Side-chain swaps in a nanobody against a helix-turn-helix protein

The target was a helix-turn-helix protein from Tahibacter aquaticus.

Target sequence: MDLAGFIAQMRQKNQQSYRDIERLSGGLDHAYVWRLEKGDKGMPSAATIDKLSLALRLNTRQMQVFQLLTRTPIENSLCRLMLAREDLPWEDFEPVATMSFRDNCPCTEEGWLRLVEMVRSLQRRETAPA

Starting nanobody, numbered sequentially along the chain: QVQLQESGGGLVQAGGSLRLSCAVSGSTGILLSNDWYRQAPGKQRELVASLILGRTTKYADSVKGRFTITRDNAKNTVYLQMNSLKPEDTAVYYCHAIDLLDAPNLEPAGYWGQGTQVTVSS

All structures and binding effects described here were computed, and none was measured.

1. We began with I30V+D35S+I52V in the binder. In CDR1, I30 rested on target M99 and F101, and D35 formed a salt bridge with target R125. In CDR2, I52 lay against target L122 and Q123. The variant was predicted to bind more weakly than the start. Both valines kept the old contacts, but S35 hydrogen-bonded to target E126 instead, and binder S50 also let go of R125. Leaving that arginine without these partners was the likely cost.

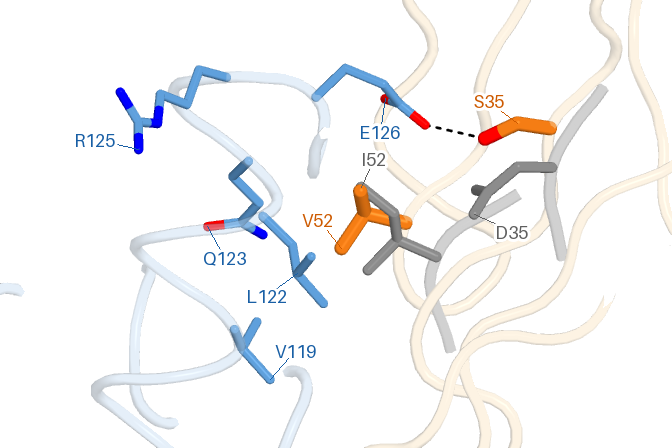
I52V+D35S near target L122, Q123, R125 and E126, with old side chains gray, new ones orange and target residues blue. In every panel, a dashed line is a polar contact in that particular model; only those that persist from model to model count as bonds in the text.

2. Next came L53F+L106N, again from the start. L53 in CDR2 sat against target P95, M99 and V119, and L106 in CDR3 against target G111 and R114. This pair was predicted to bind worse. F53 added target V96, while N106 only grazed target R114 and M118. The polar asparagine may have replaced leucine's packing poorly, though the bulky ring could also have contributed.

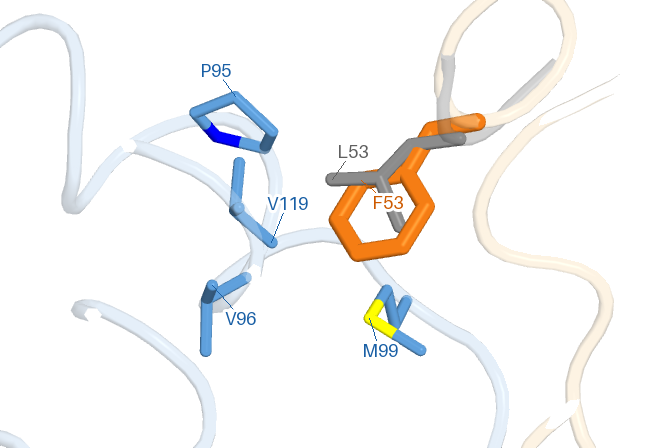
L53F among target P95, V96, M99 and V119.

3. G29S+I52Y changed a CDR1 glycine that brushed target N104, and the isoleucine on target L122 and Q123. The result was predicted to bind more weakly. Y52 kept that packing and added hydrogen bonds to target R125 and the L122 backbone, while binder L106 lost its contact with target R114. Perhaps the new bonds did not repay the cost of fitting in a larger side chain.

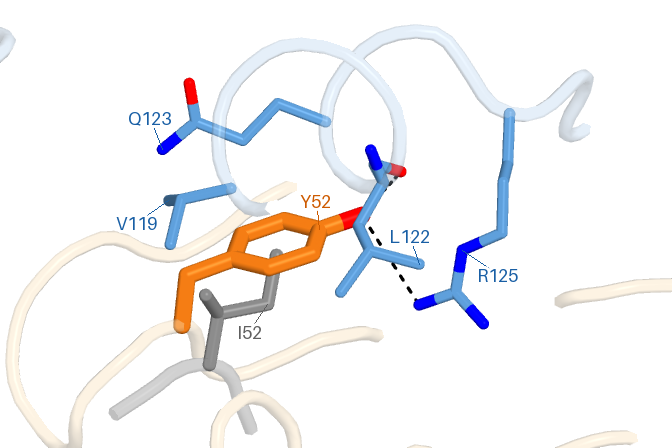
I52Y beside target V119, L122, Q123 and R125.

4. D35G+I52V+L101V altered the partner of target R125, the isoleucine on target L122 and Q123, and a CDR3 leucine that skimmed target N104. It was predicted to bind far worse. No reliable bound structure emerged, but glycine could not have supplied the salt bridge, a plausible source of the loss.

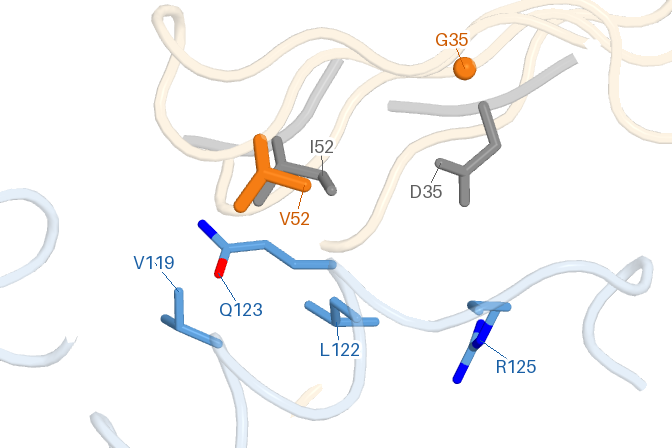
I52V+D35G with target V119, L122, Q123 and R125.

5. In T28G+I52S, the old CDR1 threonine had only slight contact with target N104, whereas I52 leaned on the target helix at L122 and Q123. This variant was predicted to bind much more weakly, and its placement was uncertain. Small, polar serine probably covered the helix poorly, although glycine may also have loosened CDR1.

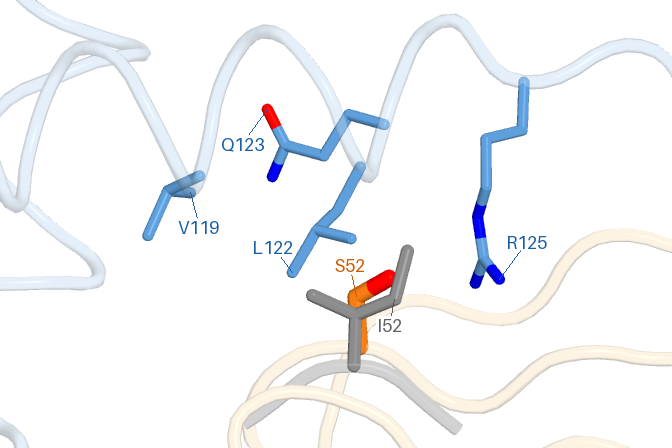
I52S facing target V119, L122, Q123 and R125.

6. T28D alone replaced that same threonine at the edge of target N104. It was predicted to bind about as well as the start, which remained the best design so far. D28 made no lasting target contact, suggesting that this position mattered little. Binder K58 slipped off target T127 at no apparent cost.

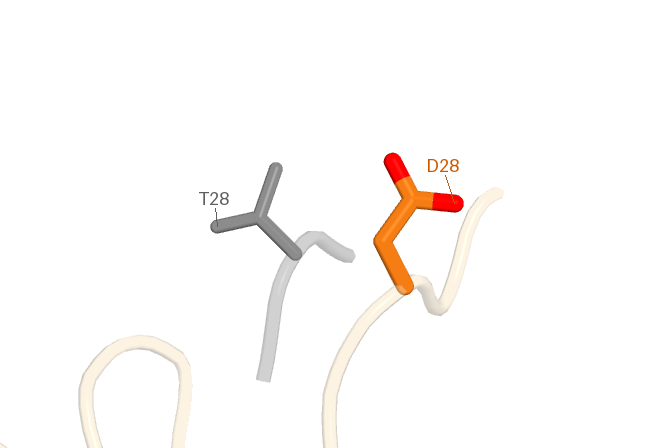
T28D, with no target residue close enough to be drawn.

7. I30V+L32E+L53P involved I30 on target M99 and F101, its CDR1 neighbour L32 on target L122, and L53 on target P95, M99 and V119. The combination was predicted to bind far worse and gave no dependable pose. A charge against target L122 would probably have been costly, and proline could have distorted CDR2.

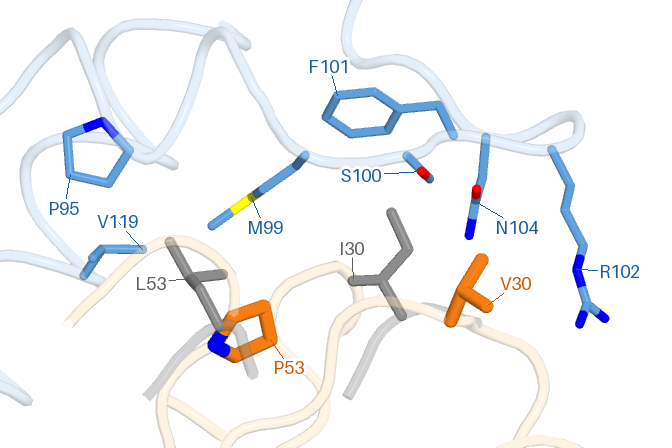
I30V+L53P near target P95, M99, F101 and V119.

8. S33A+K58V+Y59F followed. In CDR2, K58 hydrogen-bonded to the target backbone at Q123 and R125 and lay on target T127, which Y59 merely brushed. S33 in CDR1 lightly touched target L122 and R125. Predicted to bind more tightly, this became the best design so far. A33 and F59 stayed marginal, while V58 and binder T56 now packed against target Q123. Compact packing may have outweighed the bonds of a flexible lysine, but no swap was tested alone.

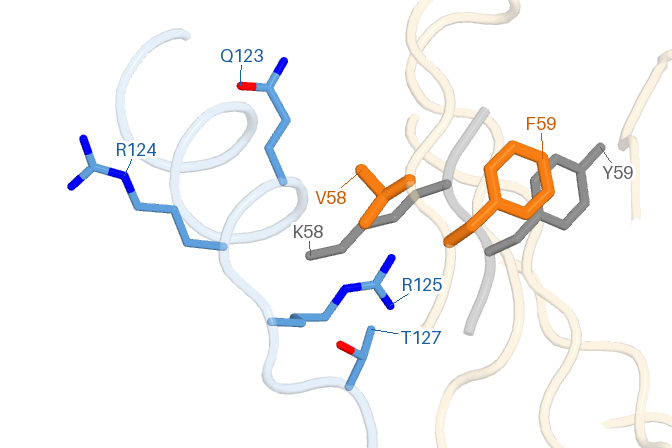
K58V+Y59F alongside target Q123, R125 and T127.

9. On that new background, A33D+L106S changed the alanine grazing target L122 and R125 and the leucine on target G111 and R114. The variant was predicted to bind far more weakly and could not be placed with confidence. Serine presumably gave up leucine's packing, and aspartate may have been poorly accommodated near target L122 despite the neighbouring arginine.

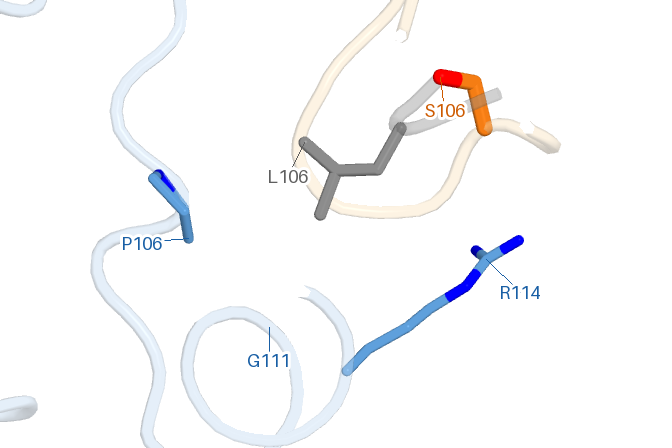
L106S near target P106, G111 and R114.

10. E107I replaced a CDR3 glutamate that had no persistent contact with the target. Predicted binding was essentially unchanged, and the swap was not kept. The isoleucine found no steady partner either, so extra hydrophobic surface seemed to offer nothing here.

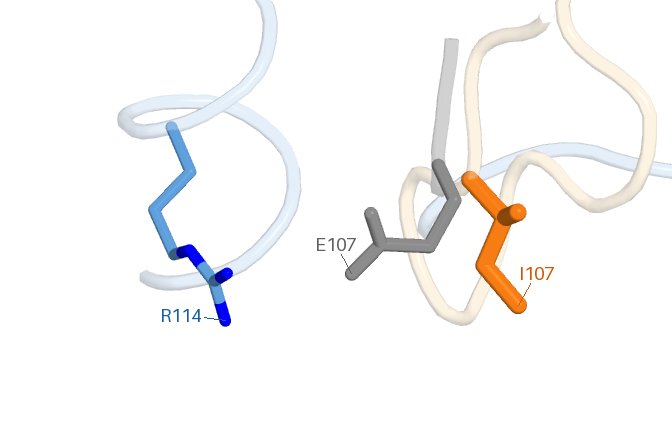
E107I with target R114.

11. One position along CDR3, P108V replaced a proline resting on target M118. This variant was predicted to bind better and became the best design so far. V108 stayed on M118, binder L106 joined it there, and binder D61 and S62 reached target A130. The gain belonged to this single swap, perhaps because valine kept a nonpolar contact while freeing the loop from proline's constraint.

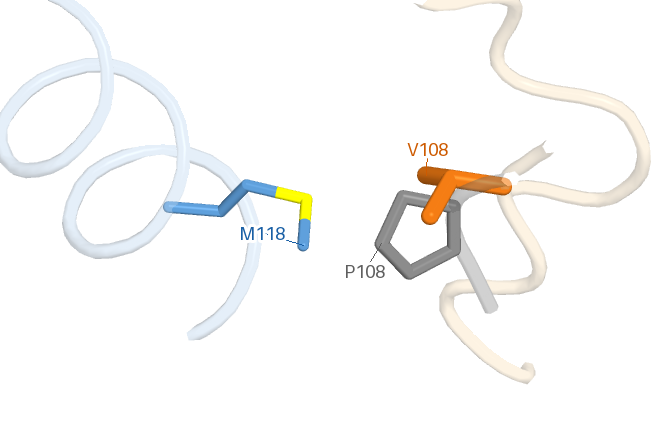
P108V against target M118.

12. Then came D35A+I98P+A103T. D35 paired with target R125, while in CDR3, I98 lay on target L122 and A103 on target F101, N104 and P106. The variant was predicted to bind much worse, with no trustworthy pose. Removing the salt bridge was again a suspect, though proline's rigidity or threonine's extra bulk could have shared the blame.

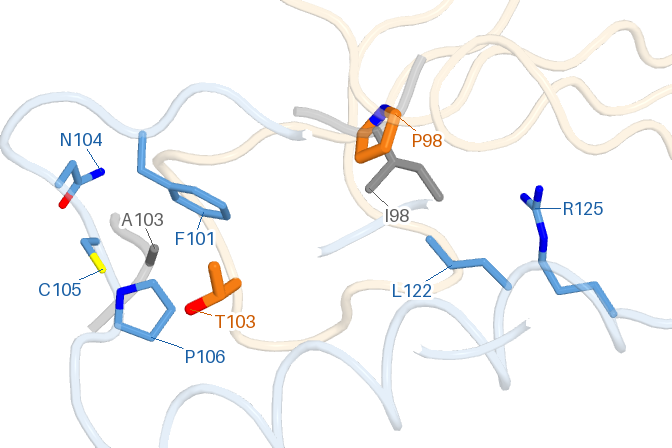
A103T+I98P laid onto the earlier design's pose, near target F101, N104, P106 and L122.

13. I52Y+L106Y put aromatic rings where isoleucine met target L122 and Q123 and where leucine now met target R114, L115 and M118. Together they were predicted to bind far more weakly. There was no convincing complex to inspect, but the tyrosines may have been too large for these sites along the target helix.

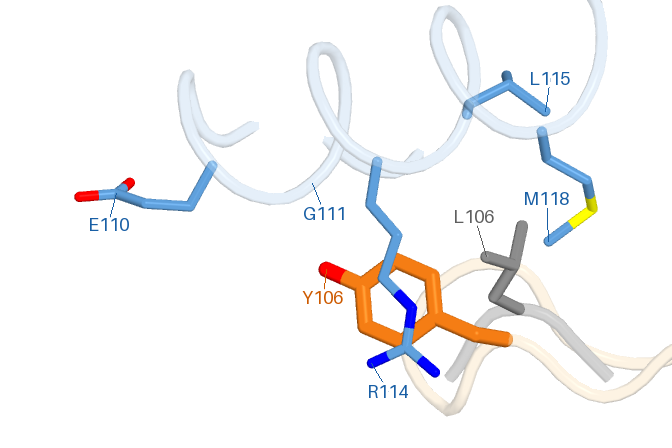
L106Y beside target G111, R114, L115 and M118.

14. L53E+I98G+P104R replaced the leucine on target P95, V96, M99 and V119, the isoleucine on target L122, and a CDR3 proline on target N104 and C105. This variant was predicted to bind worse. It adopted a different pose, with E53 hydrogen-bonding to target C107, T108 and G111, G98 out of steady contact, and R104 skimming target R85, D87 and L88. Losing nonpolar contacts probably undermined the original arrangement.

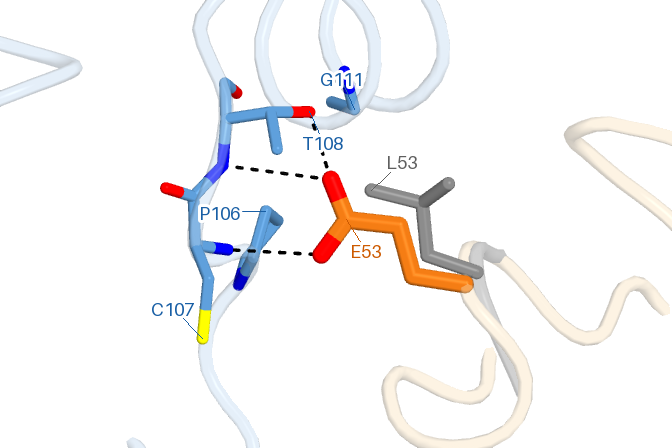
L53E near target P106, C107, T108 and G111, with the old binder laid onto the new pose.

15. I52V+T56M changed two CDR2 residues, I52 on target L122 and Q123, and T56 on target Q123. The pair was predicted to bind more tightly and was kept. V52 retained both contacts, and M56 spanned target P95 and Q123, although binder L53 lost target V96 and binder L47 and A60 lost target A128. Methionine's reach may have helped, but its effect was not isolated. The earlier losses with I52V now looked more attributable to the accompanying swaps, particularly at D35.

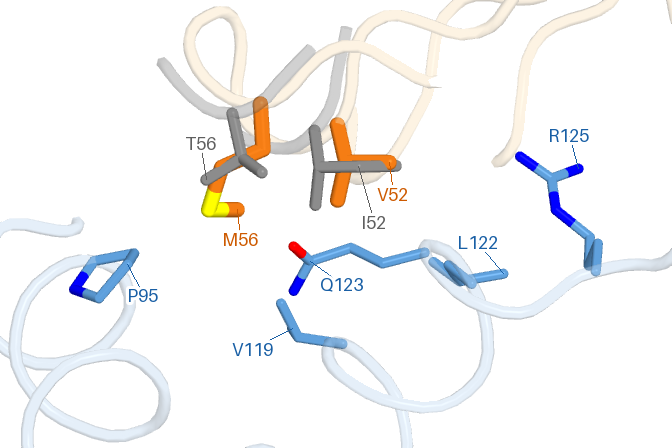
I52V+T56M with target P95, L122 and Q123.

The best design overall carried S33A+I52V+T56M+K58V+Y59F+P108V. It was predicted to bind far better than the start, with a confidently modelled interface.

Final sequence: QVQLQESGGGLVQAGGSLRLSCAVSGSTGILLANDWYRQAPGKQRELVASLVLGRMTVFADSVKGRFTITRDNAKNTVYLQMNSLKPEDTAVYYCHAIDLLDAPNLEVAGYWGQGTQVTVSS

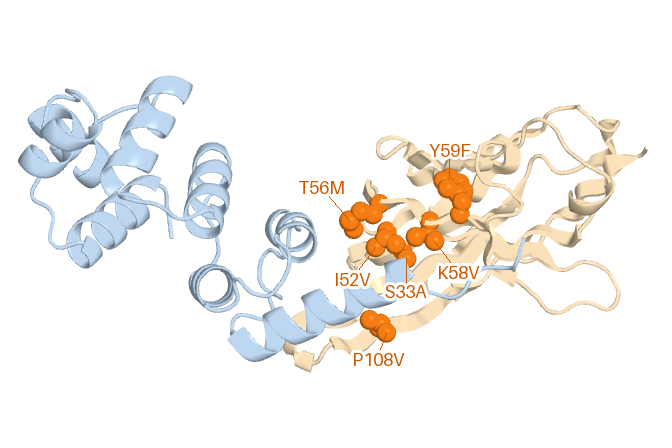
The whole final complex, with the target pale blue, the binder pale orange and side chains that differ from the start as orange spheres.

For this target, the predictions favored a largely aliphatic binder surface: L32 and V52 on target L122, L53 on target P95, M99 and V119, and L106 and V108 on target M118. Binder M56 and V58 covered target Q123, while binder I30, A103 and P104 fitted the target loop from M99 to P106. They also favored specific polar partners, with binder D35 and S50 holding target R125, and binder R55 engaging target E94 and T98.

Binder positions 28 and 107 seemed indifferent to the swaps tried there alone. The predictions disfavored variants that removed D35, put tyrosine or a small polar residue at binder position 52 or 106, or brought charge or proline into the nonpolar contacts. Those swaps always came with others, so each warning remained an inference.